# A minibinder at the N-terminal site of L-dopachrome isomerase

The most distinctive residue of this site was the first in its chain: the N-terminal methionine of L-dopachrome isomerase from Trichomonas vaginalis. Around it, the target offered aromatic rings, a proline, scattered charges and exposed loop backbone. All structures and binding effects described here were computed, and none was measured.

Target sequence: MPALVIKTNAKFTEEEKSKATEELGNIVSKVLGKPISYVMVTLEDGVAVRFGGSDEKAAFMSLMSIGGLNRAVNKRASAALTKWFTDHGFQGDRIYIVFNPKSAEDWGFNGDTFA

Starting binder, 77 residues: SEQEIRSQAAIDETIRLPRDEGDYVAAADVTYDLFQANQVGKDPVKNAKTAARFYEAVDARDFDAARDLLEKLVFDN

Predicted complex (target, then binder):
């Protein structure tokens, strides 16, 4: 059960958001080896971001998951996610990704938890 | 049946593989098809809970629990 949360000062058209969330969801599915049907991606664009004293283009991501996050996976996920963003006009040194392992009891779904 | 034999083989392969750092992706290939085949079964909410508990059990290296959860998924669908 992964969720990728994205905040950026860049702006995307609605078509670009639709494509971005789909492609990023496929990346998450592949790097974690989890079915796409378990993956949620949220993209919030046009928000205020300052990083290193600069308001130039930047992105912050949080990848939450029940299992499957470790040193090696996180490096692969960082590389794949960053590459998508650099292919879309971002600089890799202005991207933060935080990996947040979660337990099943801390993840609500359909009015219950996964526990 | 051939599907049941494949499902048992996938479970056995998943349980036998080491779950040390970096090994999750290899094991995920074996379980991905099993979860994909069952994500739209009789009760997809229950199947999602079973999958979440499986992922948690693997992280905890509780491979007996992980195997039981995969078997539950197969028998329930």
């Amino acid at each position: 059960m992964p969720a990728l949360v994205i905040k950026t000062n860049a702006k995307f058209t609605e078509e670009e958001k639709s494509k971005a969330t789909e492609e990023l969801g496929n990346i998450v599915s592949k790097v974690l080896g989890k079915p796409i049907s378990y993956v949620m991606v949220t993209l919030e664009d046009g928000v205020a971001v300052r990083f290193g004293g600069s308001d130039e283009k930047a992105a912050f991501m949080s990848l939450m998951s029940i299992g499957g996050l470790n040193r090696a996976v996180n490096k692969r996920a960082s590389a794949a996610l960053t590459k998508w963003f650099t292919d879309h006009g971002f600089q890799g040194d202005r991207i933060y990704i935080v990996f947040n392992p979660k337990s099943a009891e801390d993840w609500g779904f359909n009015g219950d938890t996964f526990a | 049946s051939e599907q049941e034999i494949r499902s048992q083989a996938a479970i056995d392969e998943t349980i036998r593989l080491p779950r040390d750092e970096g090994d999750y992706v290899a094991a995920a290939d074996v379980t991905y098809d099993l979860f994909q085949a069952n994500q739209v079964g009789k009760d997809p909410v229950k199947n999602a809970k079973t999958a979440a508990r499986f992922y948690e059990a693997v992280d905890a290296r509780d491979f007996d629990a992980a195997r039981d959860l995969l078997e539950k998924l197969v028998f329930d669908n």

The binder began with its second helix against target Gly33, Lys34 and Pro35, and its third across target Met1, Tyr38, Ala104 and Phe114. A script made each design by mutating the baseline, meaning the best design up to that point.

## The third helix and its neighbours

The first design had asparagine in place of Tyr55 and was classed as strongly affinity-reducing in the prediction. The tyrosine, on the binder's third helix, had rested against target Met1, Lys34 and Tyr38. With asparagine, the binder could not be placed reliably. A short polar amide probably could not cover the surface that the ring had buried.

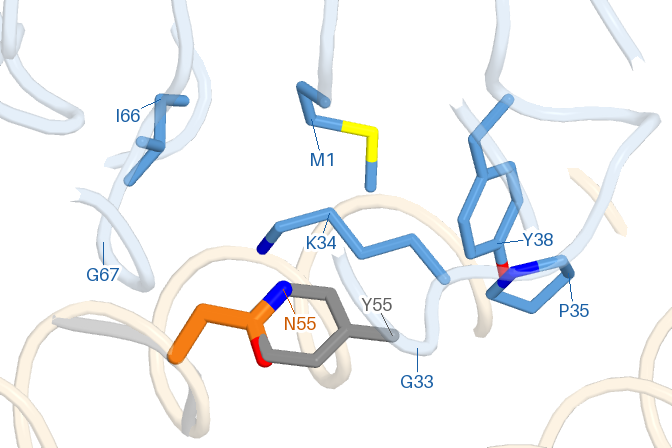
Asparagine (orange) in place of binder Tyr55 (gray), with target residues including Met1, Lys34 and Tyr38 in blue. Here and below, any dashes link polar atoms that lie close in one sampled model; the discussion ignores those that don't recur across predictions.

Putting isoleucine in place of Tyr55 and glutamine in place of Glu56 was expected to make binding much weaker. The glutamate had touched target Ser103 and Ala104 and hydrogen-bonded to the Ala104 backbone. Again no dependable complex emerged. Hydrophobicity alone may have been insufficient at position 55, although the second mutation confounded that reading.

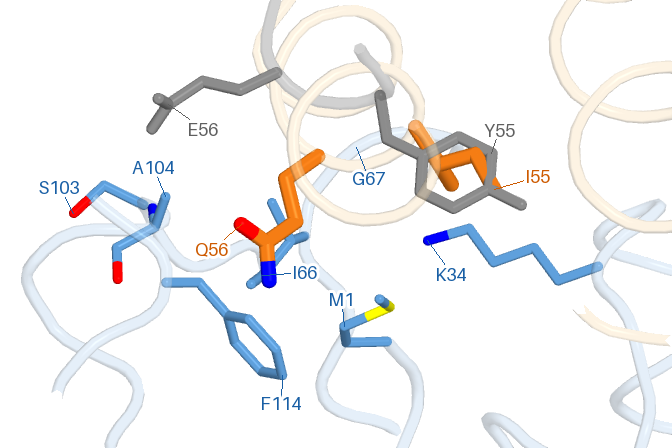
Isoleucine in place of Tyr55 and glutamine in place of Glu56, overlaid on the baseline pose near target Met1, Lys34 and Ala104.

The binder with phenylalanine in place of Tyr32 was predicted to bind about as avidly as the baseline. Either ring, projecting from the second helix, lay against target Lys34 and Pro35, so the hydroxyl appeared dispensable. The mutation was not kept.

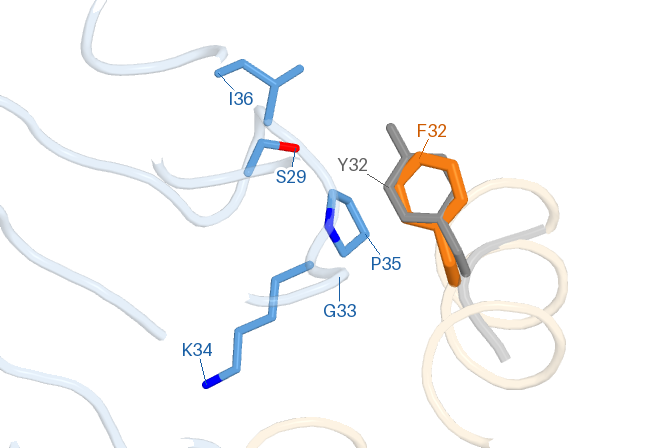
Phenylalanine in place of Tyr32, beside target Gly33, Lys34 and Pro35.

With serine in place of Ala10, computed affinity was essentially neither gained nor lost. Neither side chain at this first-helix position made lasting contact with the target, leaving the added hydroxyl without an evident partner there.

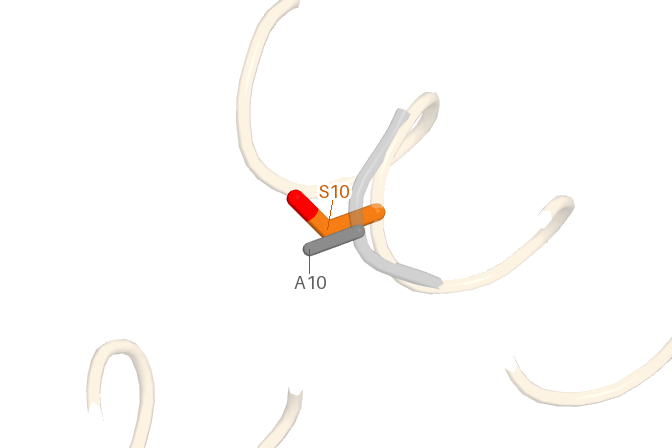
Serine in place of Ala10, with no target residue close enough to draw.

When the binder took on histidine in place of Ala52 and tyrosine in place of Arg53, the result was a large predicted loss of binding. The alanine had nestled against target Met1 and Phe114, while the arginine hydrogen-bonded to the backbone of target Phe114 and Ala115. The mutant found no convincing position. Crowding by the new rings and loss of the arginine's bonds were both plausible causes.

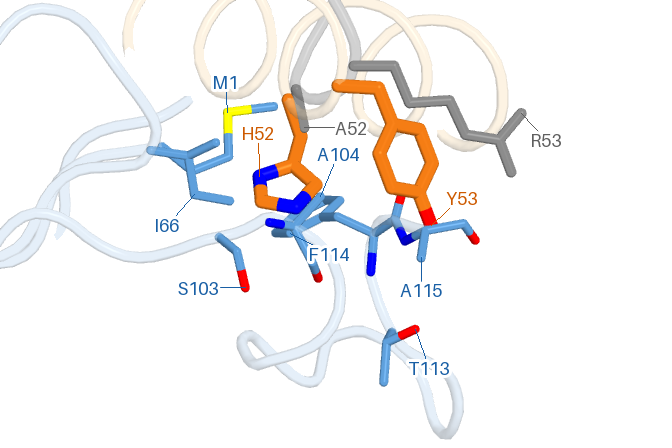
Histidine in place of Ala52 and tyrosine in place of Arg53, overlaid on the baseline pose near target Met1, Phe114 and Ala115.

## The second helix and the scaffold behind it

A mutant with methionine in place of Ala28 was classed as affinity-neutral in the model. The alanine, on the second helix, had sat against target Gly33. Methionine merely grazed target Leu32, Gly33 and Gly68, apparently finding no pocket for its extra length.

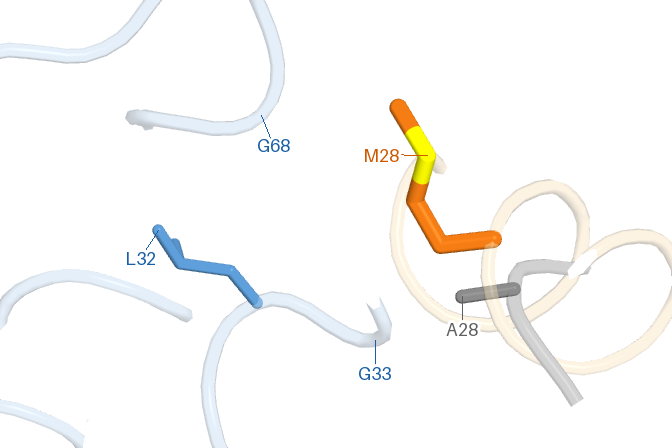
Methionine in place of Ala28, near target Leu32, Gly33 and Gly68.

Introducing tryptophan in place of Gln36 was expected to leave binding much the same. The indole, farther along the second helix, settled against target Pro35, which glutamine had only brushed. Aromatic rings often pair well with proline, but this contact brought no clear benefit, and the starting design remained the baseline.

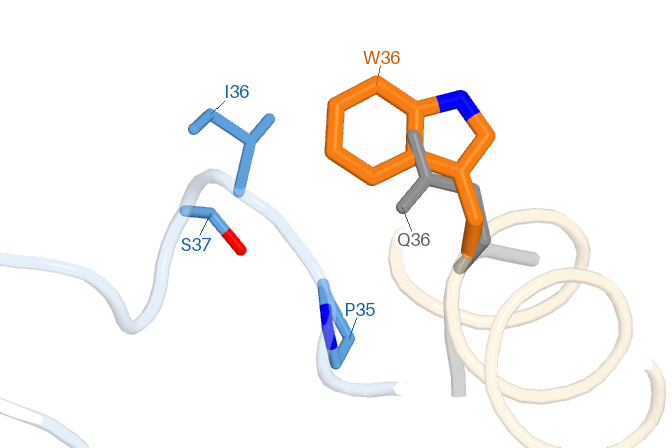
Tryptophan in place of Gln36, beside target Pro35, Ile36 and Ser37.

The binder with isoleucine in place of Thr14 was predicted to bind far more avidly than the baseline. Neither residue at this first-helix position steadily touched the target, so direct contact did not explain the gain. Elsewhere, binder Tyr24 picked up target Asn70, and binder Val25 met target Ala72 and Val73. Binder Tyr32 left target Lys34 and Pro35, and binder Val45 left target Asn110. The more hydrophobic side chain may have altered how the binder's helices packed together, reseating the second helix on the target. This design became the baseline, and Ile14 was carried forward.

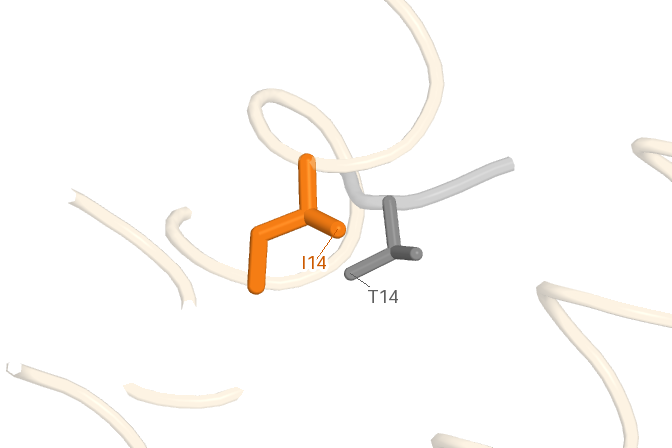
Isoleucine in place of Thr14, with no target residue close enough to draw.

## The salt bridges and the Tyr38 edge of the target

As a result of glutamine in place of Asp29 and tryptophan in place of Lys49, much predicted affinity was lost. In the new baseline, Asp29 on the second helix had paired with target Arg76, and Lys49 on the third with target Asp112. Both salt bridges disappeared. Glutamine only skimmed target Lys30 and Gly33, while tryptophan kept the lysine's contact with target Phe114. Packing seemed a poor substitute for paired charges, though the cost could not be divided between the mutations.

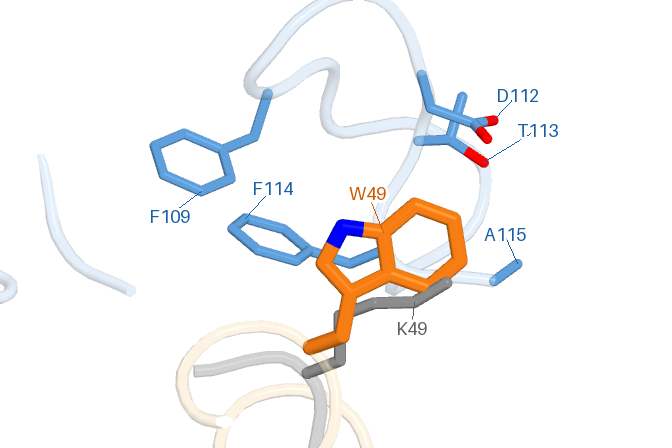
Tryptophan in place of Lys49, near target Phe109, Asp112 and Phe114.

Giving the binder valine in place of Asn47 and lysine in place of Ala52 brought a modelled loss of binding. Position 47, in a binder loop, stayed at the fringe of target Tyr38. The lysine retained the alanine's contacts with target Met1, Ile66 and Phe114, reached Ala104 and hydrogen-bonded to the Phe114 backbone. However, binder Glu56 lost its bond to target Ala104. The added contacts may not have repaid the cost of putting a charge among hydrophobic groups.

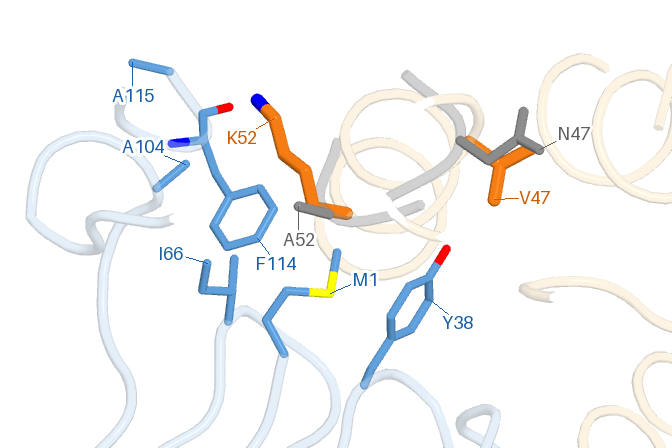
Lysine in place of Ala52 and valine in place of Asn47, with target Met1, Tyr38, Ile66 and Phe114.

The design with phenylalanine in place of Asn47 was computed to be affinity-reducing. The ring engaged target Tyr38 no more closely than asparagine had. Among several rearrangements, binder Tyr32 left target Ser29 and Lys30, and binder Tyr55 lost a hydrogen bond to the backbone of target Gly33. The harm therefore looked indirect.

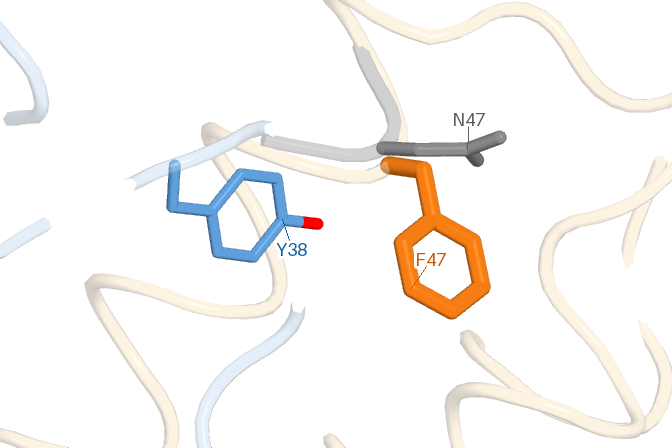
Phenylalanine in place of Asn47, near target Tyr38.

## Around target Ala104 and Arg76

Putting glycine in place of Ala28 and tyrosine in place of Glu56 was predicted to make binding far weaker. Glycine kept only a glancing contact with target Gly33. Tyrosine lay against target Ile66, Ser103 and Ala104 but lacked the glutamate's backbone hydrogen bond, and the bridge from binder Asp29 to target Arg76 also went. Glycine may have loosened the second helix while tyrosine removed a polar anchor from the third.

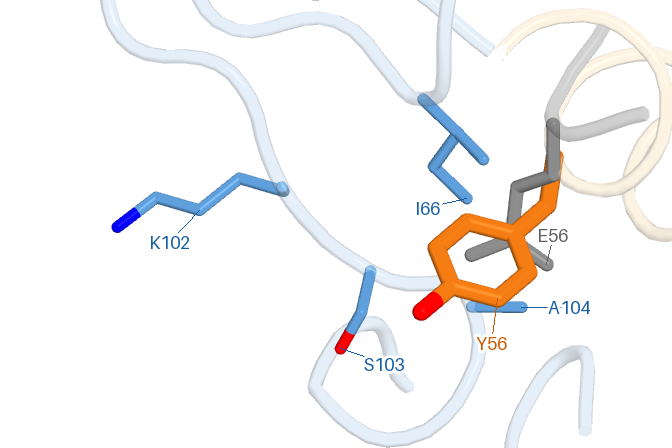
Tyrosine in place of Glu56, beside target Ile66, Ser103 and Ala104.

The binder with aspartate in place of Ala52 and tryptophan in place of Glu56 was expected to bind much less avidly than the baseline. No trustworthy bound arrangement was found. Judging from the old contacts, aspartate would have pressed a carboxylate against target Met1, Ile66 and Phe114, while a bulky indole displaced the hydrogen-bond partner of target Ala104. Either could have been damaging.

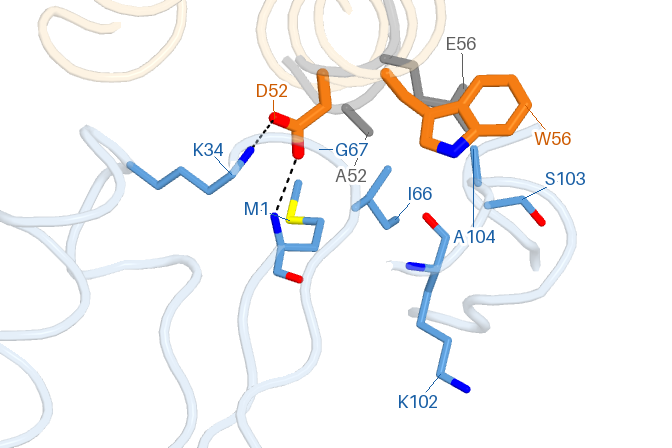
Tryptophan in place of Glu56 and aspartate in place of Ala52, with target Met1, Ile66 and Ala104.

With methionine in place of Val25 and asparagine in place of Lys49, predicted affinity was lost. Methionine, on the second helix, covered the same target residues as valine: Ala72, Val73 and Arg76. Asparagine still touched target Phe114 but could not form the salt bridge to target Asp112. That missing bridge was the likelier cause, although neither mutation was tried alone.

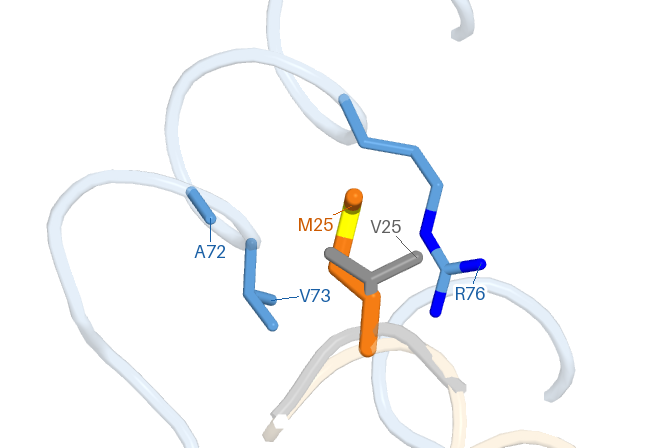
Methionine in place of Val25, beside target Ala72, Val73 and Arg76.

When the binder took on aspartate in place of Glu56, the computed result was a loss of binding. The charge and the hydrogen bond to target Ala104 survived, but the contact with target Ile66 did not. Neighbouring binder Tyr55 also lost its bond to target Gly33 and its contact with target Gly67. This suggested that glutamate's extra methylene mattered, for its own packing and perhaps for the seating of the helix.

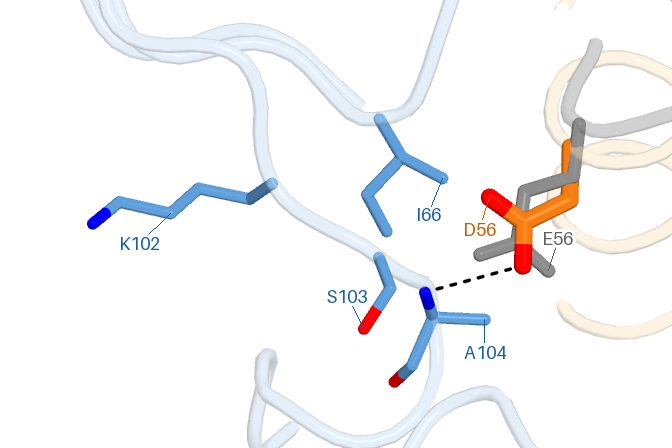
Aspartate in place of Glu56, near target Ile66, Ser103 and Ala104.

## From the outer helix to the target's Gly33 loop

The mutant with arginine in place of Lys72 was predicted to be affinity-neutral. This position on the binder's fourth helix had no persistent contact with the target before or after, and its charge was conserved. The mutation was not retained.

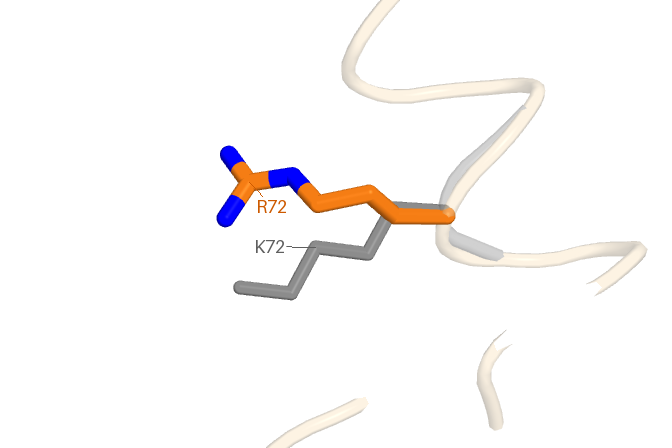
Arginine in place of binder Lys72, with no target residue close enough to draw.

Introducing phenylalanine in place of Tyr32 and valine in place of Ala52 was expected to make binding tighter. Phenylalanine stayed against target Ser29 and Lys30 while releasing Gly33. Valine met target Met1, Ile66 and Phe114, as alanine had, and plausibly filled that hydrophobic space better. Binder Asp29 gained a salt bridge to target Lys30, and the backbone of binder Gly41 bonded to target Ser37, although binder Glu56 let go of target Ala104 and binder Ala48 of target Tyr38. Phenylalanine alone had been neutral, but on a baseline where the ring sat differently, so valine could not take sole credit. Both mutations joined Ile14 in the new baseline.

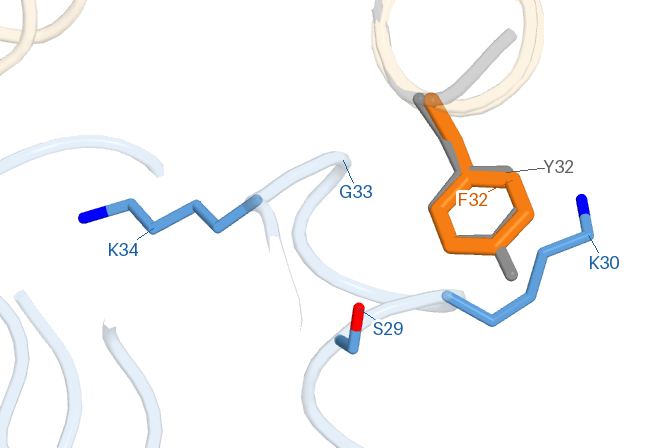
Phenylalanine in place of Tyr32, with target Ser29, Lys30, Gly33 and Lys34.

The binder with arginine in place of Tyr55 was predicted to bind far less avidly than the baseline. By now the tyrosine lay across target Gly33, Lys34 and Gly67 and hydrogen-bonded to the Gly33 backbone. With arginine, no well-defined complex emerged. A flexible cation probably could not reproduce the ring's fit, particularly beside the positive charge of target Lys34.

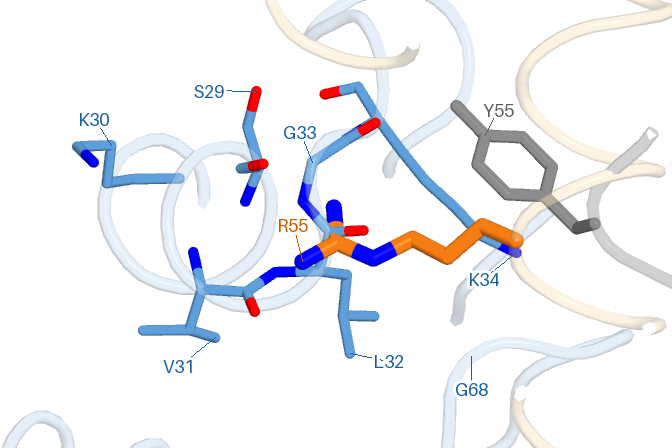
Arginine in place of Tyr55, overlaid on the baseline pose near target Leu32, Gly33 and Lys34.

As a result of leucine in place of Ala28 and phenylalanine in place of Asp29, modelled affinity fell sharply. The alanine had lightly brushed the target around Gly33, and the aspartate had bridged target Lys30 and Arg76. Neither replacement held any lasting contact. The binder shifted, pulling its Tyr24 off target Asn70 and its Val25 off target Ala72 and Val73. Large hydrophobic groups seemed ill suited to this positively charged patch.

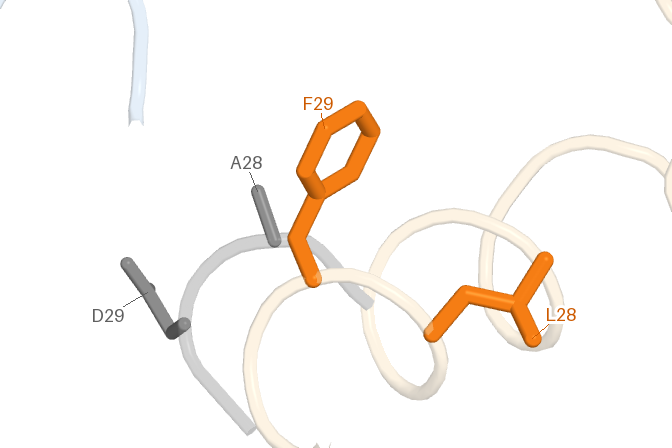
Phenylalanine in place of Asp29 and leucine in place of Ala28, with the old binder overlaid on the new pose and no target residue close enough to draw.

## The interface as a whole

The best design carried isoleucine in place of Thr14, phenylalanine in place of Tyr32 and valine in place of Ala52. It was predicted to bind far better than the starting binder, and its interface was modelled with confidence.

Final binder: SEQEIRSQAAIDEIIRLPRDEGDYVAAADVTFDLFQANQVGKDPVKNAKTAVRFYEAVDARDFDAARDLLEKLVFDN

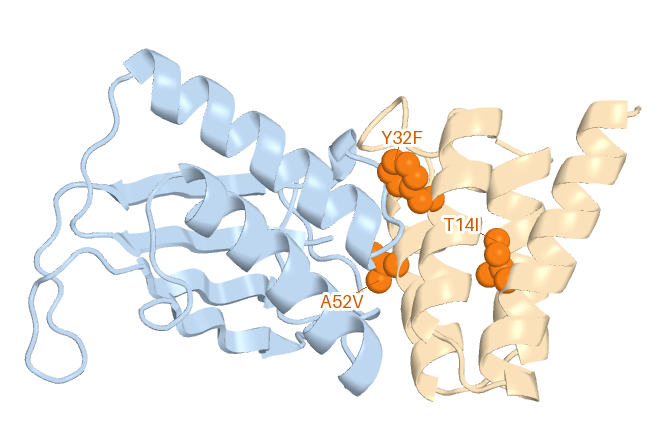
The final complex, with the target pale blue, the binder pale orange and the side chains that differ from the start as orange spheres.

On the binder's third helix, the predictions favored tyrosine at position 55, against target Gly33, Lys34 and Gly67, and a small hydrophobic residue at 52, against target Met1, Ile66 and Phe114. They preferred glutamate at 56, long enough to reach target Ile66, and designs that kept Lys49 opposite target Asp112. Binder Ala51 on target Tyr38 and binder Asp59 at the backbone of target Gly68 completed this face, though neither was varied.

On the second helix, they favored an acid at 29 between target Lys30 and Arg76, valine at 25 against target Ala72 and Val73, and an aromatic ring at 32. The untested binder rings Tyr24 and Phe35 covered target Asn70 and Pro35. Away from the interface, the predictions strongly favored isoleucine over threonine at 14.

They disfavored replacing binder Tyr55, shortening Glu56 or putting phenylalanine at 47. On the evidence of paired mutations, they also disfavored charged or bulky residues at 52 and the removal of the charge at 29 or 49. Extra bulk alone at 28 or 36 brought no predicted gain, and the models preferred a compact hydrophobic fit flanked by complementary charges.